Target, a Bacillus peptide ABC transporter ATP-binding protein (possibly one domain of it): MKQKVQYDYLFEDELSKNVINDLGGQFKLIFDDFDKNGYLTIYQNKKELEMFLGNHVTTTELANEFTSDYFSTNKNYKVTYKSKPSLFNYERPRTVTKVKKGLFLVKQNDLILEFKYVPEIDGFRISEITYLK

Starting antibody Fv: VH: QVQLQESGPGLVKPSETLSLTCTVSGFSISIAELHWVRQAPGKGLEWLGVIIVGVRTVYNTPFTSRLTISVDTSKNQFSLKLSSVTAADTAVYYCARSLQRRFAHWGQGTLVTVSS VL: EIVLTQSPDFQSVTPKEKVTITCRASQSIISSLHWYQQKPDQSPKLLIKHASTLQSGIPSRFSGSGSGTDFTLTINSLEAEDAATYYCQQQFGLRATFGQGTKLEIK

A model of the two together, with the target as the first chain:
């Protein structure tokens, strides 16, 4: 008897739609989390935001780059953004290209996210962001 | 190989402090996210809190006044202290490690009974 | 606080049949929903991560689906060893929560 394979069921080193949305969507959620004064509400300082990204979303290197590029801390240690980049929208279409086992490019408009399988966590991290003009 | 192991007294008197230690191995504790979860007999899982080592500690709201989670990286240990316990705090206590906000590794659990 | 509500609380099931368990989040958590199996006197065991990705070593009869607020765990051909309590879990922000659990028994 042939069993229909569910497209949402994936082996550990394949990139699923849900993983793309869960990780890629974090960037939009961070920029949606500012109070009326322009301060980030969930993360108490820039180091905490960097650690969140590096532990859950990106590689450590990308977390450092992204927080340095787009965020600053005022004299009361509140986090604000310097500028707002193009952000992945998990509710919109994208193109997924497998470069090799455990390495994928996800393109949406002029944004490319590189997803890399990390054996130590048995999961993916975003390892690079590229902005096309 | 990742391992977590709870240790501490199995019996605690009411109004005293419940104190547990979790010893970990197989990963770097200095950058880990480590949780305590408990389960009262016949009940579901209840998240108590997390220590994001080197960053901060976050507690489940009902426990904010009674719960302390701390880490000793030189001993590969993190600890739970729950003050002013009552019979309602009788439970199996688990330590756990999260990876990408999911609990991939669990200790075996230790029953703590709060009784006179 | 993000509340996870499972359905049903309890189900008695015939072997070889398909079982469906649902988990509803009180707000969108995208796909940050994970499923666990717990047998009596054992620690919980991770089954499904990110709503649909099977954990290493878990039989392919288990699958997960959903996104946003509505999630489903499916066991496609129930085995006797699948009698257990199942939990959904999230840590969308800094705080984690579990669903109340679904107990499966074999008829």
């Amino acid at each position: 008897m042939k069993q229909k394979v569910q497209y949402d069921y994936l082996f550990e080193d394949e990139l699923s739609k849900n993983v793309i949305n869960d990780l890629g969507g974090q960037f939009k959620l961070i920029f949606d989390d500012f109070d009326k004064n322009g301060y980030l509400t969930i993360y108490q300082n820039k180091k905490e935001l960097e650690m969140f990204l590096g532990n859950h979303v990106t590689t450590t290197e990308l977390a450092n780059e992204f927080t340095s590029d787009y965020f600053s801390t005022n004299k009361n240690y509140k986090v604000t953004y310097k500028s707002k980049p193009s952000l992945f929208n998990y509710e919109r279409p994208r193109t997924v290209t497998k470069v090799k086992k455990g390495l994928f490019l996800v393109k949406q408009n002029d944004l490319i996210l590189e997803f890399k399988y990390v054996p130590e966590i048995d999961g993916f991290r975003i390892s690079e962001i590229t902005y096309l003009k | 190989q990742v391992q977590l192991q709870e240790s501490g007294p199995g019996l605690v008197k009411p109004s005293e402090t419940l104190s547990l230690t979790c010893t970990v191995s197989g990963f770097s504790i200095s950058i880990a996210e480590l949780h305590w979860v408990r389960q009262a007999p016949g009940k579901g899982l209840e998240w108590l809190g997390v220590i994001i080592v080197g960053v901060r500690t976050v507690y489940n709201t009902p426990f904010t006044s009674r719960l302390t989670i701390s880490v000793d990286t030189s001993k590969n240990q993190f600890s739970l202290k729950l003050s002013s316990v009552t019979a309602a705090d009788t439970a199996v206590y688990y330590c756990a490690r999260s990876l990408q906000r999911r609990f991939a590794h669990w200790g075996q659990g230790t029953l703590v009974t709060v009784s006179s | 606080e993000i509340v996870l509500t499972q359905s049903p609380d309890f189900q008695s099931v015939t072997p070889k049949e398909k079982v469906t368990i649902t988990c509803r989040a009180s707000q969108s958590i995208i796909s940050s929903l994970h499923w666990y199996q717990q047998k009596p006197d054992q620690s919980p065991k991770l089954l499904i991560k990110h709503a649909s990705t099977l954990q290493s070593g878990i039989p392919s009869r288990f699958s997960g689906s959903g996104s946003g607020t509505d999630f489903t765990l499916t066991i496609n051909s129930l085995e006797a060893e699948d009698a257990a309590t199942y939990y959904c879990q999230q840590q969308f922000g800094l705080r984690a929560t579990f669903g109340q659990g679904t107990k499966l028994e074999i008829k």

The site is mostly helical, covering target N18 to L29 and I42 to V57, with a further patch from I121 to R125. At the start, the heavy chain (HC) meets E48, M51, N55, H56 and I121, while the light chain (LC) covers N18 and D22 and forms a salt bridge with D122. Binder residues always carry an HC or LC label, and unlabelled residues are the target's. Numbering is sequential along each chain. All structures and binding outcomes here are computed predictions, and none comes from an assay.

The first design combines HC E33F + LC I30L, and it is predicted to bind better than the starting Fv. In CDR-H1, HC E33 hydrogen-bonds to N55 and H56, whereas the phenylalanine lies against both and also reaches M51 and F52. In CDR-L1, LC L30 keeps the contact with Y90 and trades N21 for G25 and L29. Both mutations plausibly cover more nonpolar surface, though their shares can't be separated. This becomes the working design.

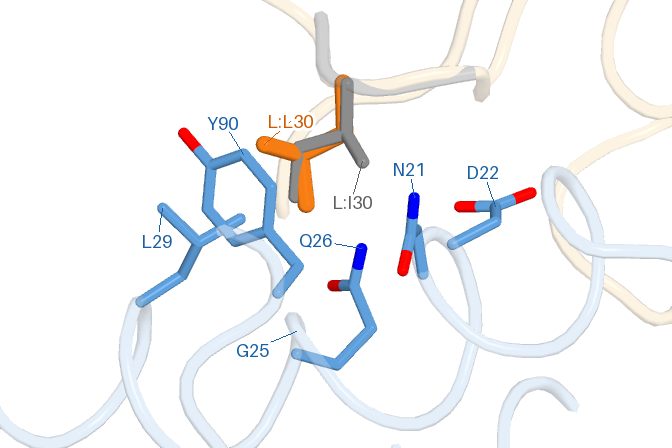
LC I30L, with the old side chain in gray, the new one in orange, and target residues including N21, G25, L29 and Y90 in blue. Only one of the repeated predictions is pictured each time, with dashes for its possible hydrogen bonds; the description keeps to bonds found in a majority of the models.

Next, HC F33Y + LC L30G + LC Q91N hurts predicted binding badly. The model can't place this Fv reliably, so only the old contacts offer clues. Glycine removes the side chain lying on G25, L29 and Y90, asparagine shortens a CDR-L3 residue that hydrogen-bonds to H56, and tyrosine adds a hydroxyl near M51 and F52. Any of these could contribute.

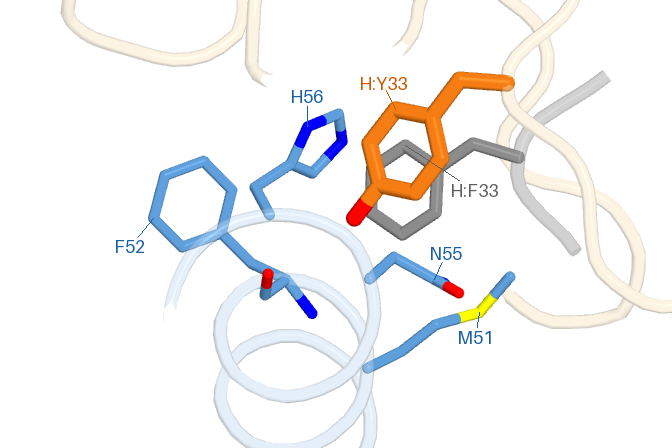
HC F33Y with target M51, F52, N55 and H56.

With the working design as the baseline, HC F33Y + LC Q55E sharply lowers predicted affinity. Again there is no trustworthy structure. LC Q55, in CDR-L2, only grazes D122, but a glutamate there might repel that aspartate. The tyrosine could also disturb the fit of HC F33 against M51 and F52.

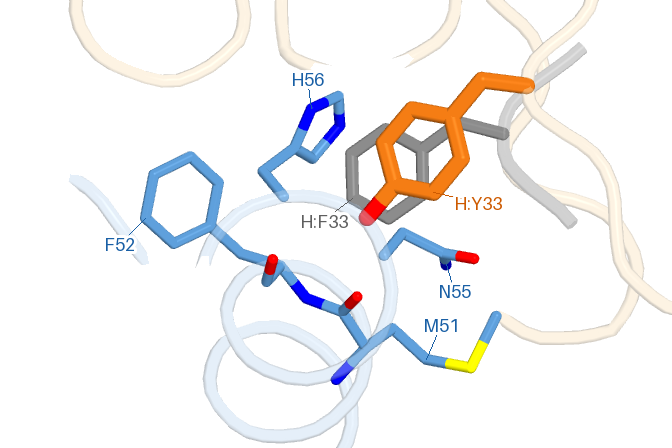
Target M51, F52, N55 and H56 around HC F33Y.

The predicted outcome of HC R56M + LC A51R + LC S56K is a large loss of binding, and the new contacts are uncertain. HC R56, in CDR-H2, forms a salt bridge with E48 and hydrogen-bonds to Q44 and the I42 backbone, which a methionine side chain can't reproduce. In CDR-L2, long cationic residues replace LC A51, close to N18, and LC S56, which hydrogen-bonds to D122.

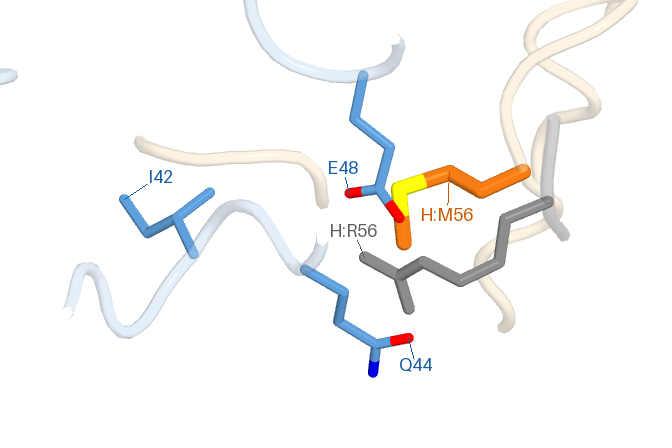
HC R56M laid onto the earlier design's pose, with target I42, Q44 and E48.

Carrying LC S52D + LC T53L, the binder improves on the working design in predicted binding. Little changes at these CDR-L2 positions: LC D52 hydrogen-bonds to N18 as the serine does, and LC L53 only brushes V19. Elsewhere, the backbones of LC S31 and LC S32 gain hydrogen bonds to D22, while HC R101 swaps its D22 salt bridge for a bond to that residue's backbone. The local contacts don't explain the gain, though a better fit around D22 might. Both mutations are kept.

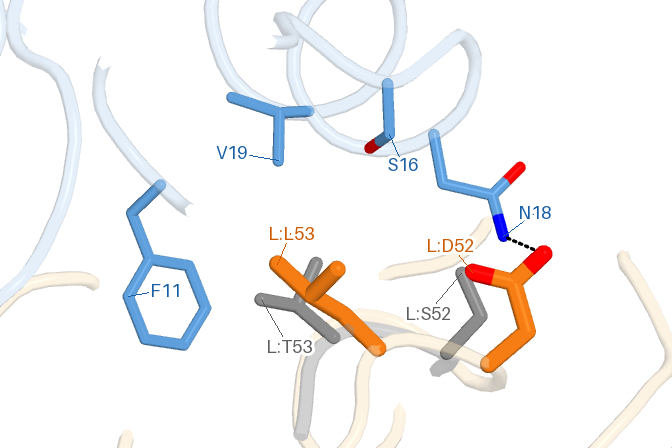
LC S52D + LC T53L with target F11, S16, N18 and V19.

When modelled, HC A32Q + LC G93E hurts binding severely. HC Q32 stays at the fringe of M51 and N55, like the alanine, while LC E93 rests on I42, which the glycine hardly reaches. The new backbone bonds to D22 disappear, as does the bond from LC Q91 to H56. Perhaps CDR-L3 needs glycine's small size or flexibility to seat the light chain.

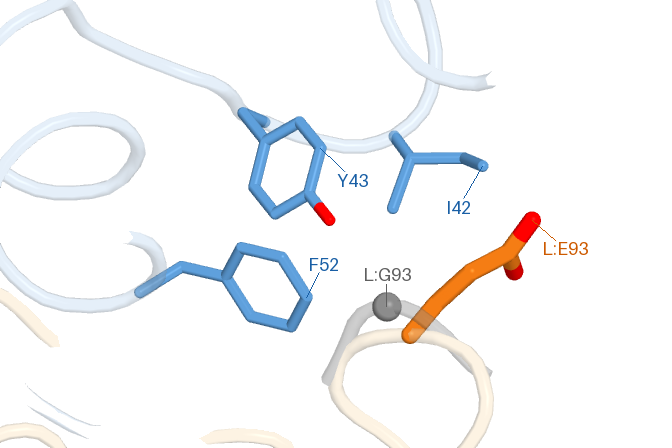
LC G93E with target I42, Y43 and F52.

Against the working design, HC I31F + HC R101M + LC Q55M raises predicted affinity. HC F31 keeps the backbone bond to N55 and adds packing against K47 and M51. In CDR-H3, HC M101 gives up arginine's side-chain bonds to the D22 and H56 backbones but still fits against Q26, F52 and H56, possibly filling that space without the cost of burying a charge. LC M55 remains marginal to D122. All three mutations are carried forward, with the credit shared.

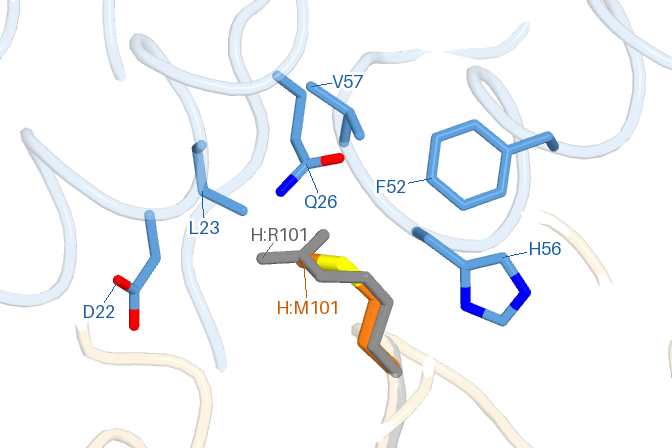
HC R101M with target D22, Q26, F52 and H56.

The result of LC L30F + LC K49Y is a loss of predicted binding. LC F30 touches the same residues as the leucine, namely D22, G25, L29 and Y90. In the framework, LC Y49 reaches F11 but gives up lysine's salt bridge and hydrogen bond with D122. That lost charge pair is a plausible cause, although it isn't tested alone.

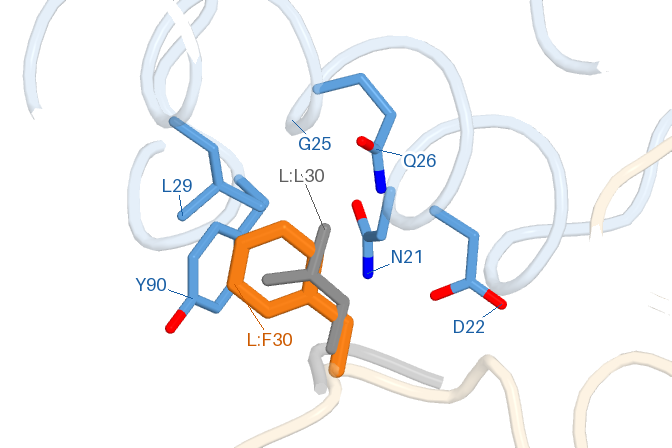
LC L30F with target D22, G25, L29 and Y90.

With LC D52P + LC L53F, the binder is predicted to be weaker than the working design. LC L53 by now rests on S16, and the phenylalanine extends this to Y9, L10, N18 and V19. However, proline loses the hydrogen bond to N18, and nearby LC H50 loses its own bond to N18 and its packing on V19. Broader contact apparently doesn't make up for a disturbed CDR-L2.

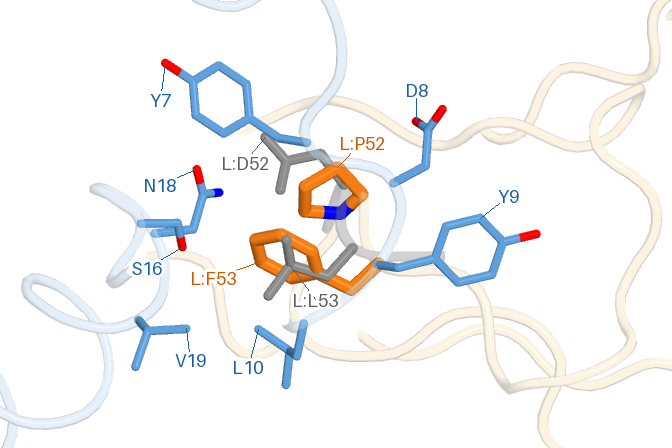
LC D52P + LC L53F with target Y9, L10, S16, N18 and V19.

Evaluated next, HC F33Y + HC S98I hurts predicted binding. The tyrosine hydrogen-bonds to the F52 backbone but no longer packs against F52 or H56, and HC I98 in CDR-H3 makes little contact, much like the serine. The bonds from HC F31 to N55 and from LC Q91 to H56 also go, suggesting that the bulkier pair unsettles its neighbors.

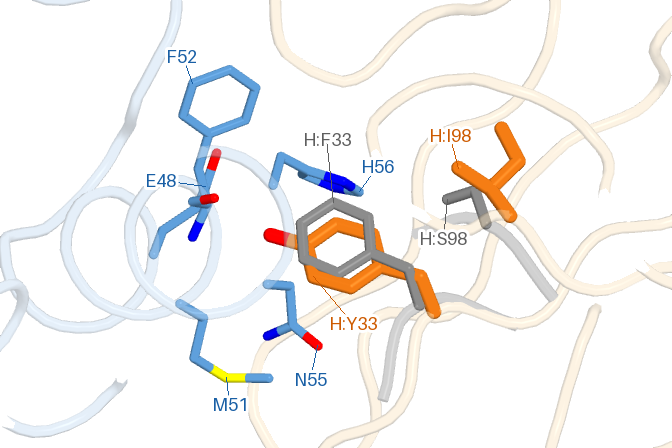
HC F33Y + HC S98I with target M51, F52, N55 and H56.

Relative to the working design, HC R56L + LC S32H greatly lowers predicted affinity. Leucine still touches E48 but can't form the salt bridge or the bond to the I42 backbone. In CDR-L1, histidine leans on D22 where LC S32 hydrogen-bonds through both backbone and side chain. The Fv also shifts on the target, as might happen when both chains lose polar anchors.

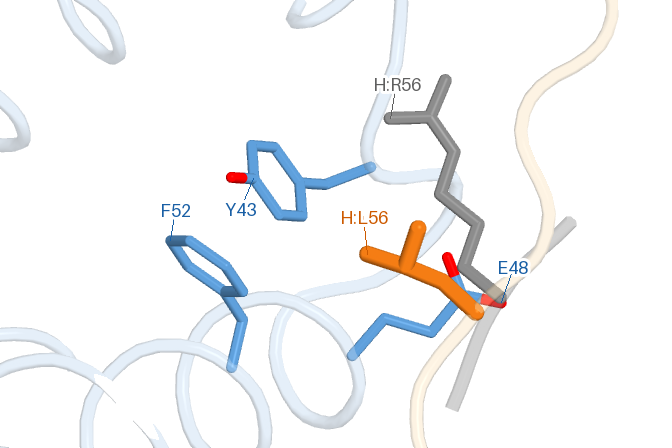
HC R56L with target Y43, E48 and F52, the old binder laid onto the new pose.

For HC F33Y + HC S98Q, the computed outcome is a large loss of binding. HC Q98 gains a hydrogen bond and packing at H56, while HC Y33 bonds to the F52 backbone but stops packing against M51 and F52. The backbones of HC F31 and HC Q100 both lose their bonds to N55. The added polar contacts seem to be worth less than those displaced.

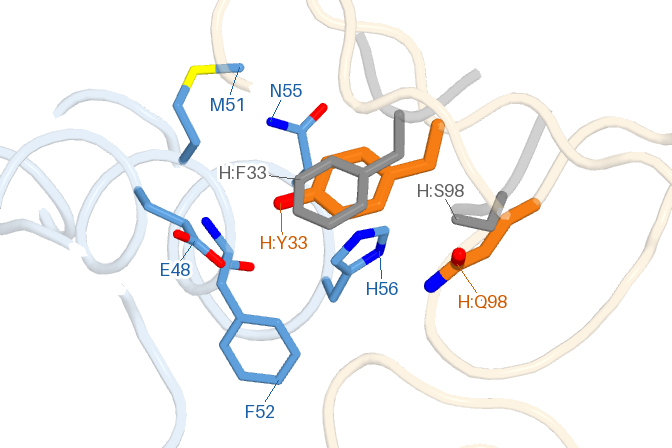
HC F33Y + HC S98Q with target M51, F52, N55 and H56.

Carrying HC F31I + HC M101S, the binder falls behind the working design in predicted binding. Going back to isoleucine removes the packing on K47 and M51, and the bond to N55 goes too. Serine keeps the backbone bond to H56 but lacks methionine's packing against Q26, F52 and H56. Side-chain bulk probably matters at one or both positions.

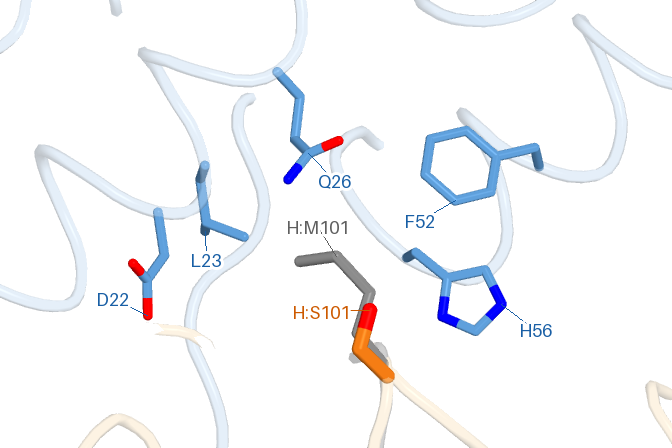
HC M101S with target D22, Q26, F52 and H56.

In the model, HC F33Y + HC S98H hurts binding. This time the tyrosine keeps all of phenylalanine's partners and adds the bond to the F52 backbone, while HC H98 settles against H56. Those contacts don't explain the decline. It may reflect packing lost elsewhere, by HC M101 on F52, HC R56 on E48 and LC L30 on G25, although other contacts are gained.

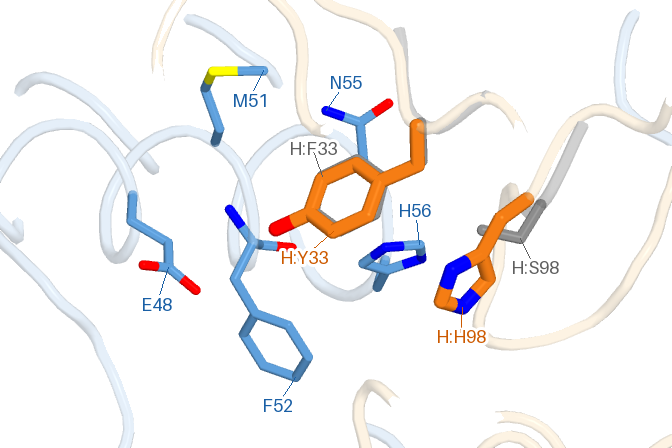
HC F33Y + HC S98H with target M51, F52, N55 and H56.

Compared with the working design, HC V55M + LC D52Y lowers predicted affinity. In CDR-H2, methionine lies against K47 and E48 just as valine does, finding no new partner. LC Y52 replaces the hydrogen bond to N18 with simple packing. Proline makes the same trade, which suggests that this position is better served by a small hydrogen-bonding residue.

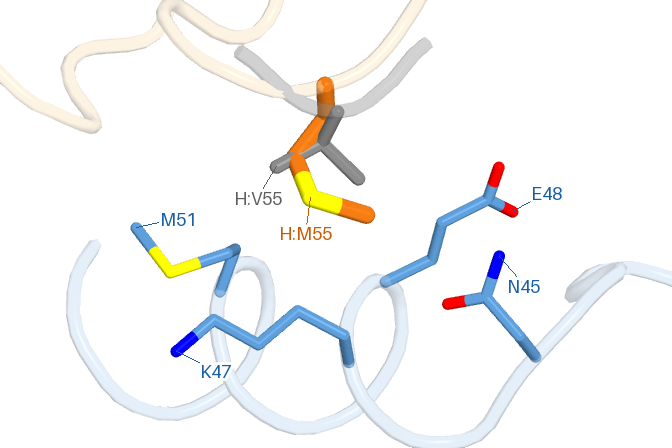
HC V55M with target N45, K47, E48 and M51.

The best design overall is therefore HC I31F + HC E33F + HC R101M + LC I30L + LC S52D + LC T53L + LC Q55M. It is predicted to bind far better than the start, and its interface is modelled with confidence.

Its sequence: VH: QVQLQESGPGLVKPSETLSLTCTVSGFSISFAFLHWVRQAPGKGLEWLGVIIVGVRTVYNTPFTSRLTISVDTSKNQFSLKLSSVTAADTAVYYCARSLQMRFAHWGQGTLVTVSS VL: EIVLTQSPDFQSVTPKEKVTITCRASQSILSSLHWYQQKPDQSPKLLIKHADLLMSGIPSRFSGSGSGTDFTLTINSLEAEDAATYYCQQQFGLRATFGQGTKLEIK

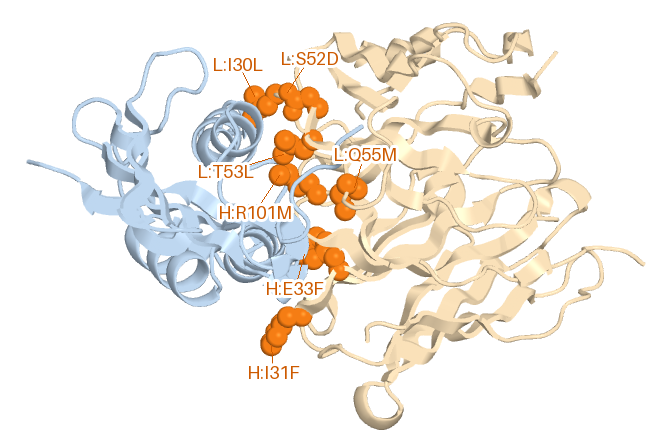
The whole final complex, with the target in pale blue, the binder in pale orange and side chains that differ from the start as orange spheres.

For this target, the predictions favor a hydrophobic center over K47, M51, F52 and H56, supplied by phenylalanines at HC 31 and HC 33 and methionine at HC 101, with leucine at LC 30 covering G25, L29 and Y90. Around it they favor polar anchors: HC R56 paired with E48, LC K49 paired with D122, LC Q91 bonded to H56, and small hydrogen-bonding residues at LC 31, LC 32 and LC 52 facing N18 and D22. Since every design changes several residues, these preferences are inferences.

The predictions argue against swapping those anchors for packing alone, shrinking the central side chains, or enlarging HC A32 and LC G93 together. Every design with tyrosine at HC 33 fares worse, including those that also enlarge HC S98. Extra contacts tend not to improve predicted binding when they cost existing hydrogen bonds to N18, D22 or N55.